The target was the four helix bundle protein from Actinokineospora bangkokensis.

Target sequence: MVFAKTYGGDVLASSSAGAIPGALATAARHRDRFVMAGHIDPYDDTVFNRVQLGVLVEEFEQLGELCDAEQVEALRELIGLARVAMGKVHATLLFSGD

Starting binder: MSEWVKNYIRAELRFFVEHTPEPTMEGLKRLLQEILRRASRGGGRHERAVRFIRRALRQASRFKTAEEFAEYLRRELAQ

The predicted pose of the binder on its target:
């Protein structure tokens, strides 16, 4: 699952879209282009702060070019979560691999 | 095994089968070994995924073709 969280651990928004893991697998095949997205570990937690989220959003937009329609919709959902987290000081985006 | 991890493994398997003109047993085993290595880093967090991949690798010799092995994996991931 993916969570936009406050510093205190409150969940602002989340997604469990089934197409997310496939999109992340595609990013991992092109780590030269997707420096942030390509290093999200599907088997562990990956956390992004506000500064990193700016890069991550740009990468998700480009990643859609390599993805099918369901994955593109999942990426739009992830961009939405990232922007929610960017809108609050000290909020983060958590990719939970469990 | 969580549905997240199953979906990631399914996506890796699907990509391998769809983008490898002549998939080999060696290639599919290499994919599984990479998945195993990555899942093992969690200090036991993904023990069910690790056990699944190890079991699959032990079963590989029962299959003559990558297609047969991939179908076995697909069937196991559906459970």
């Amino acid at each position: 699952m993916v969570f936009a969280k406050t510093y205190g651990g409150d969940v602002l928004a989340s997604s469990s879209a089934g197409a997310i893991p496939g999109a992340l697998a595609t990013a991992a095949r092109h780590r030269d282009r997707f420096v942030m997205a390509g290093h999200i570990d599907p088997y562990d937690d990956t956390v992004f702060n506000r500064v990193q989220l700016g890069v991550l959003v740009e990468e998700f937009e480009q990643l859609g070019e390599l993805c099918d329609a369901e994955q593109v919709e999942a990426l739009r959902e992830l961009i939405g979560l990232a922007r929610v987290a960017m809108g609050k000081v000290h909020a983060t985006l958590l990719f939970s691999g469990d | 095994m969580s549905e997240w991890v199953k979906n990631y493994i399914r996506a890796e398997l699907r990509f391998f089968v769809e983008h490898t003109p002549e998939p080999t047993m060696e290639g599919l085993k290499r994919l599984l070994q990479e998945i195993l290595r990555r899942a093992s880093r969690g200090g036991g967090r993904h023990e069910r995924a690790v056990r699944f991949i190890r079991r699959a690798l032990r079963q590989a010799s029962r299959f003559k073709t990558a297609e047969e092995f991939a179908e076995y994996l697909r069937r196991e991931l559906a459970q």

All structures and binding outcomes here were computed predictions, and none was measured.

## Round 1: positions 4, 8 and 15

The binder received phenylalanine in place of both Trp4 and Tyr8, and leucine in place of Phe15. Trp4 had touched target Met1, Val2, Ile20, Pro21, Leu24 and Gly97 and hydrogen-bonded to the Pro42 backbone. Tyr8 had rested against target Pro21, Leu24, Ala25 and Pro42, and Phe15 against Arg29.

Together, the mutations improved predicted affinity and were carried forward. Phe4 covered target Pro21, Leu24 and Pro42, Phe8 kept the tyrosine's contacts, and Leu15 reached Ala25 and Thr26 as well as Arg29. Nonpolar side chains plausibly suited this largely hydrophobic surface, though no single mutation could be credited.

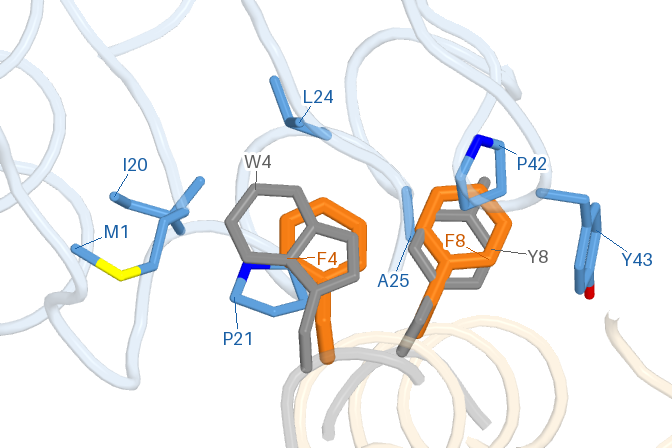
Phenylalanines in place of Trp4 and Tyr8 near target Pro21, Leu24 and Pro42, with old side chains gray, new ones orange and target residues blue. Dashes in these pictures mark polar contacts in a single prediction; the text follows the consensus of the predictions, so the two can differ.

## Round 2: positions 38 and 41

Next came tryptophan in place of Arg38 and leucine in place of Arg41. Both arginines had formed salt bridges with target Asp41, and Arg38 also lay against Tyr43, near the like-charged Arg31.

Introducing the pair sharply lowered predicted binding and left no reliable model of the complex. Lost charge pairing or the tryptophan's bulk could have been responsible.

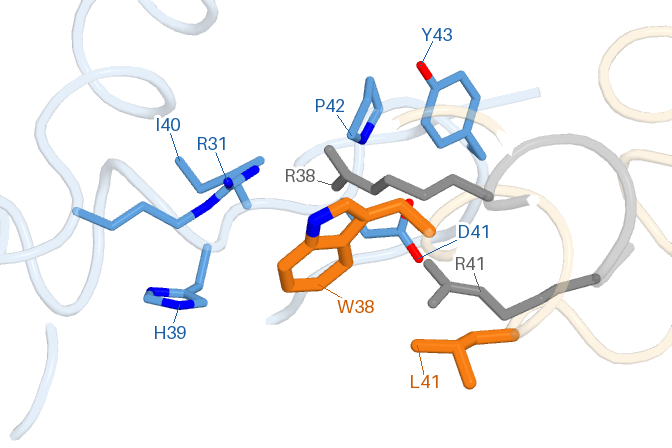
Tryptophan in place of Arg38 and leucine in place of Arg41, near target Arg31, Asp41 and Tyr43.

## Round 3: position 46

The mutation was valine in place of His46, a loop residue that had touched target Tyr43 and hydrogen-bonded to its backbone.

Set against the running best, the variant was a stronger predicted binder and replaced it. Val46 still touched Tyr43, while binder Arg45 gained contact with target Asp98 and binder Arg41 lost its salt bridge. A compact nonpolar group beside the tyrosine was apparently worth more than the hydrogen bond.

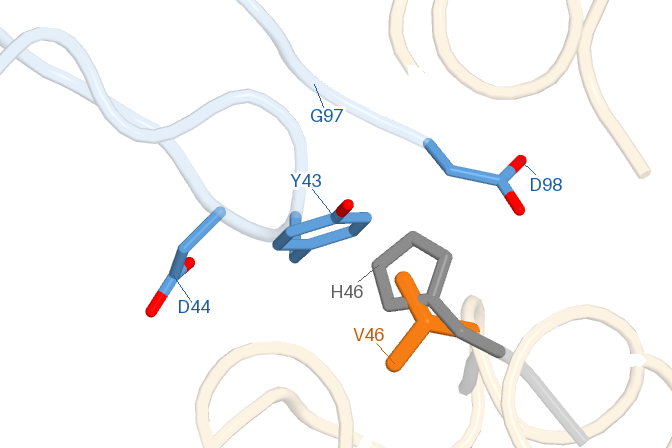
Valine in place of His46, with target Tyr43, Asp44 and Asp98.

## Round 4: positions 4 and 8

Isoleucine went in place of both Phe4 and Phe8. Both rings had contacted target Pro21, Leu24 and Pro42, with Phe8 also reaching Ala25.

Adding these mutations made modelled binding far weaker, with no dependable docking arrangement. Flat aromatic rings often stack well on prolines, and a shorter, branched side chain may have been a poor substitute at one or both positions.

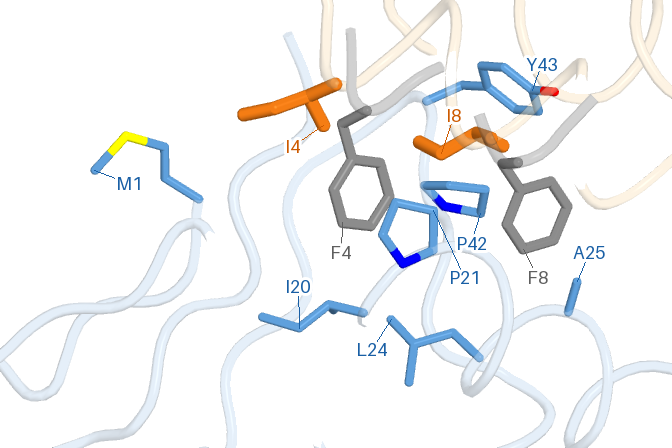
Isoleucines in place of Phe4 and Phe8, with target Pro21, Leu24, Ala25 and Pro42.

## Round 5: position 12

This round tried phenylalanine in place of Glu12. The glutamate had paired with target Arg29 in the starting design, but now only grazed Ala25.

Binding dropped steeply, per the model, and the binder could not be placed with confidence. So slight a contact did not explain the loss; perhaps the ring was too bulky.

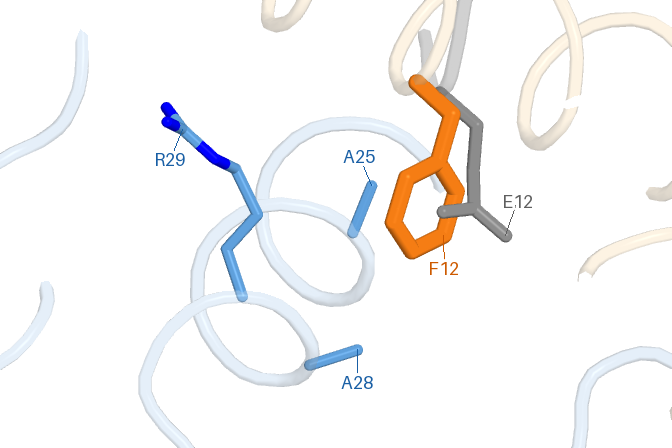
Phenylalanine in place of Glu12, near target Ala25, Ala28 and Arg29.

## Round 6: position 5

The binder took phenylalanine in place of Val5, which had sat against target Tyr43.

With this mutation, predicted affinity fell a long way, and no trustworthy complex emerged. The space beside Tyr43 probably fitted valine better than a large ring.

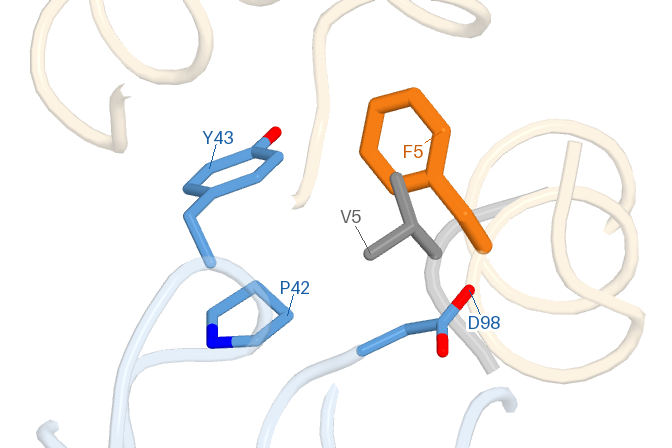
Phenylalanine in place of Val5, beside target Pro42, Tyr43 and Asp98.

## Round 7: position 4

Isoleucine in place of Phe4 was tested alone, at the contact with target Pro21, Leu24 and Pro42.

The mutation severely compromised computed affinity and left the binder's placement uncertain. It could by itself account for round 4. Since tryptophan and phenylalanine had both been accommodated, this position seemed to need an aromatic ring.

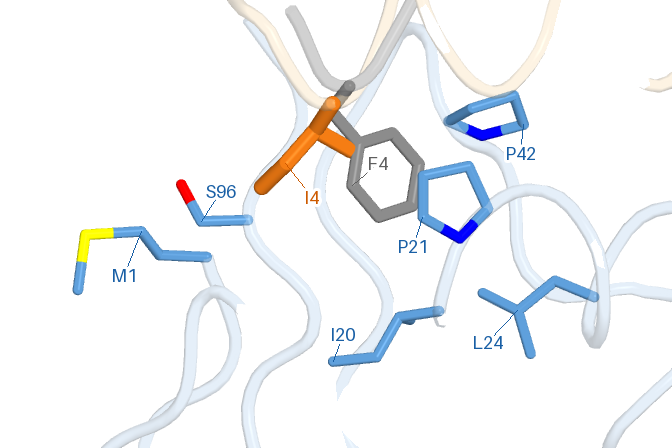
Isoleucine in place of Phe4, among target Ile20, Pro21, Leu24 and Pro42.

## Round 8: position 11

Threonine went in place of Ala11, which had brushed target Gly22 and Ala25.

Introducing it lowered predicted binding. Thr11 pressed more closely on both residues and binder His19 gained a backbone hydrogen bond with target Arg29, but Leu15 lost touch with Ala25. The larger, branched side chain may have nudged the helix out of its best fit.

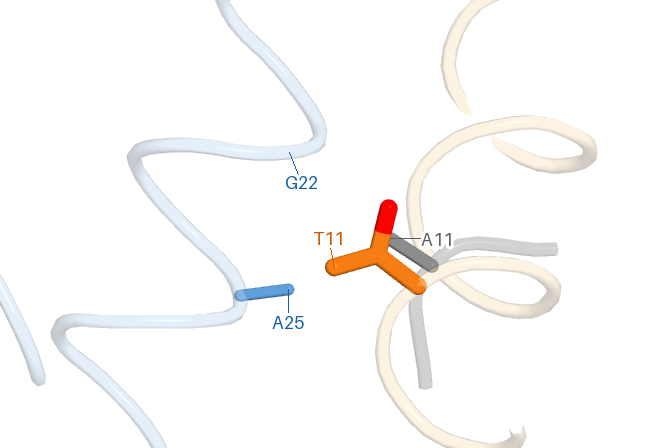
Threonine in place of Ala11, facing target Gly22 and Ala25.

## Round 9: positions 5 and 38

The mutations were asparagine in place of Val5 and methionine in place of Arg38. Both old residues had leaned on target Tyr43, with Arg38 still close to Arg31.

This variant was a much weaker predicted binder than the running best and had no credible bound structure. Making position 5 polar or removing the arginine's charge could each have hurt.

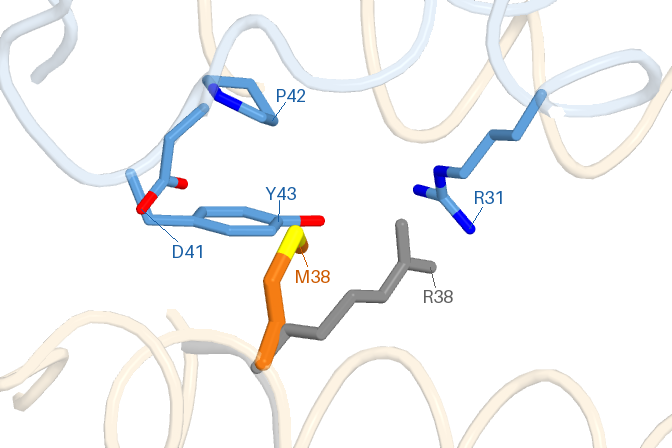
Methionine in place of Arg38, overlaid on the earlier design's pose near target Arg31, Asp41 and Tyr43.

## Round 10: positions 19 and 35

Leucine went in place of His19 and asparagine in place of Ile35. The histidine had only skimmed target Arg29, and the isoleucine Tyr43.

Adding the pair made predicted binding tighter, and both were kept. Leu19 lay along Arg29 and hydrogen-bonded to it through the backbone, while Asn35 met Tyr43 and hydrogen-bonded to it. Binder Glu12, Thr20 and Ala49 also gained contacts with target Ala25, Arg29 and Tyr43, respectively. Either mutation may have helped, since arginine's long stem welcomes nonpolar neighbors and tyrosine can accept a polar partner.

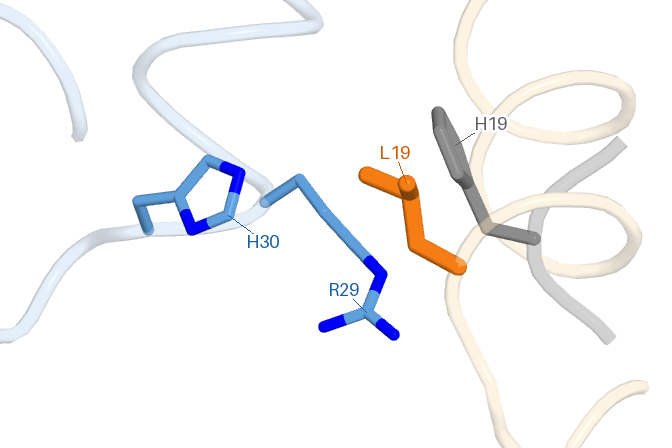
Leucine in place of His19, beside target Arg29 and His30.

## Round 11: positions 7, 38 and 39

This round tried isoleucine in place of Asn7, lysine in place of Arg38 and glutamine in place of Ala39. Asn7 had touched target Pro21, and the other two Tyr43.

Modelled binding dropped heavily, and the complex was too uncertain to inspect. Lysine preserved the charge, so either the arginine's shape mattered or another mutation did the damage.

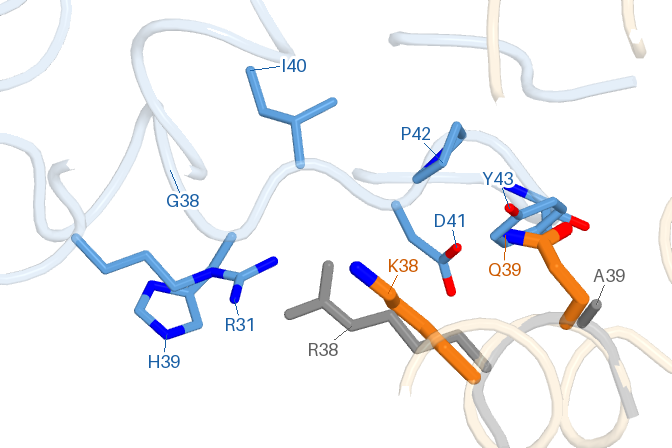
Lysine in place of Arg38 and glutamine in place of Ala39, overlaid on the earlier design's pose near target Asp41 and Tyr43.

## Round 12: positions 11 and 39

The binder received valine in place of Ala11 and arginine in place of Ala39. Ala11 had lightly contacted target Gly22 and Ala25, while Ala39 sat against Tyr43.

With these mutations, expected affinity fell sharply, and no convincing docked structure was found. Crowding at either alanine site was plausible, consistent with rounds 8 and 11.

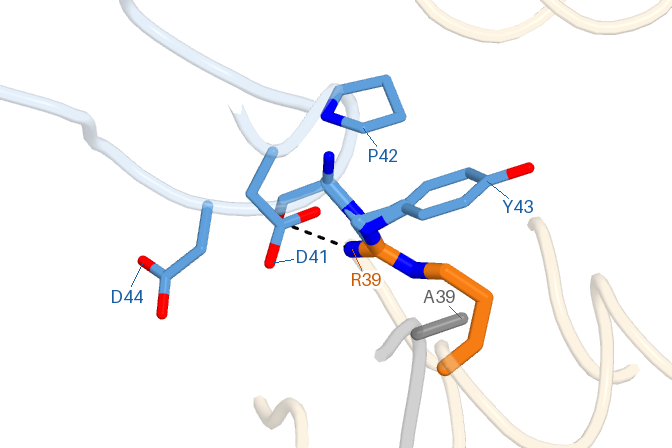
Arginine in place of Ala39, near target Asp41, Tyr43 and Asp44.

## Round 13: positions 8 and 12

Tyrosine returned in place of Phe8, alongside leucine in place of Glu12. Phe8 had covered target Pro21, Leu24, Ala25 and Pro42, and Glu12 had rested on Ala25.

The combination improved predicted affinity and became the running best. Both new residues kept the same partners, and binder Ala49 lost contact with target Tyr43, so the contacts did not explain the gain. Leucine may have offered Ala25 a nonpolar neighbor without phenylalanine's bulk, but its effect was not isolated.

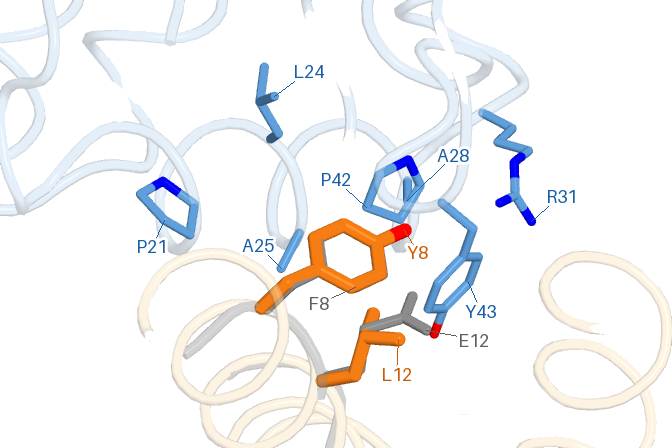
Tyrosine in place of Phe8 and leucine in place of Glu12, with target Pro21, Leu24, Ala25 and Pro42.

## Round 14: position 38

The mutation was tyrosine in place of Arg38. Still near target Arg31, the arginine had been touching Tyr43 and hydrogen-bonding to the Ile40 backbone.

Introducing tyrosine greatly lowered computed binding, leaving no well-defined complex. Every variant lacking Arg38 had fared badly, and this one isolated the position. Arginine's reach and hydrogen-bonding tip probably outweighed any repulsion from Arg31.

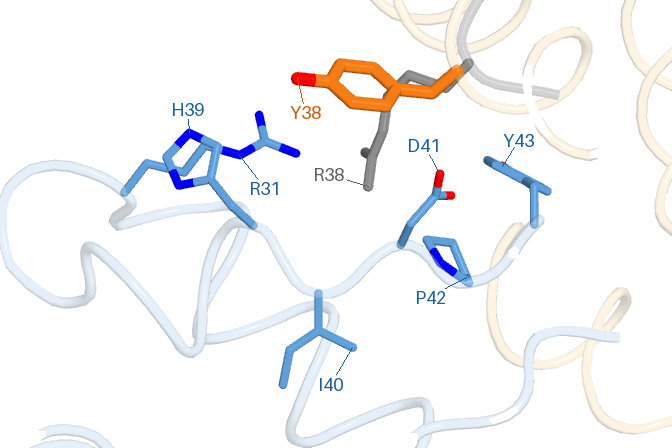
Tyrosine in place of Arg38, overlaid on the earlier design's pose near target Arg31, Ile40 and Tyr43.

## Round 15: positions 12, 20 and 35

Glutamate went in place of Leu12, serine in place of Thr20 and isoleucine in place of Asn35. Leu12 had contacted target Ala25, Thr20 had grazed Arg29, and Asn35 had hydrogen-bonded to Tyr43.

The variant was a weaker predicted binder than the running best. Glu12 only brushed Ala25 and Tyr43, Ser20 stayed marginal, and Ile35 touched Tyr43 without a hydrogen bond. Binder Leu19 and Arg38 lost their hydrogen bonds too, suggesting a generally looser fit that could not be traced to one mutation.

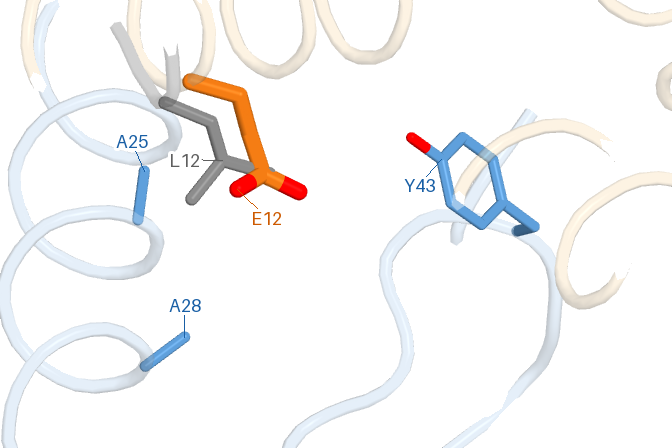
Glutamate in place of Leu12, near target Ala25, Ala28 and Tyr43.

## Round 16: positions 11, 15 and 41

The mutations were arginine in place of Ala11, tyrosine in place of Leu15 and phenylalanine in place of Arg41. Ala11 had skimmed target Gly22 and Ala25, Leu15 had lain against Ala25, Thr26 and Arg29, and Arg41 had scarcely reached Asp41.

Adding all three made predicted binding much weaker, with no secure placement on the target. Crowding at position 11 was a reasonable suspect, though not a proven one.

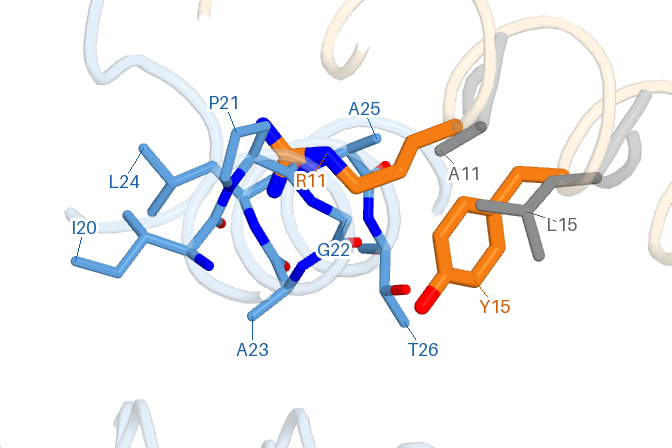
Arginine in place of Ala11 and tyrosine in place of Leu15, overlaid on the earlier design's pose near target Gly22, Ala25 and Thr26.

## The overall best design

The round 13 design finished best, with a confidently modelled interface and far better predicted binding than the start. It carried the new residues Phe4, Leu12, Leu15, Leu19, Asn35 and Val46.

Final binder: MSEFVKNYIRALLRLFVELTPEPTMEGLKRLLQENLRRASRGGGRVERAVRFIRRALRQASRFKTAEEFAEYLRRELAQ

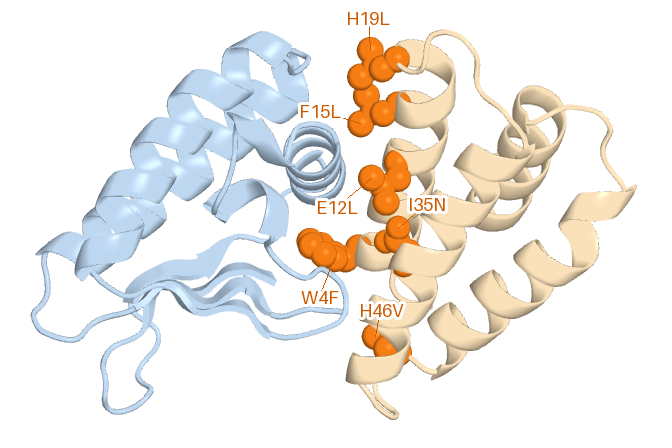
The final complex, with the target pale blue, the binder pale orange and side chains differing from the start as orange spheres.

Along the binder's first helix, the predictions favored aromatic rings at positions 4 and 8 over target Pro21 and Pro42, and a small alanine at 11 facing Gly22 and Ala25. Leucines at 12, 15 and 19 suited the stretch from target Ala25 to Arg29, although each arrived with other mutations.

Around target Tyr43, they favored compact valines at binder positions 5 and 46 and an arginine at 38. Support for Ala39 and the hydrogen-bonding Asn35 came only from combined mutations. Binder Arg45 paired with target Asp44 and Asp45 but was never varied. The changes the predictions most clearly discouraged were losing the ring at 4, adding one at 5 or 12, enlarging Ala11 and replacing Arg38.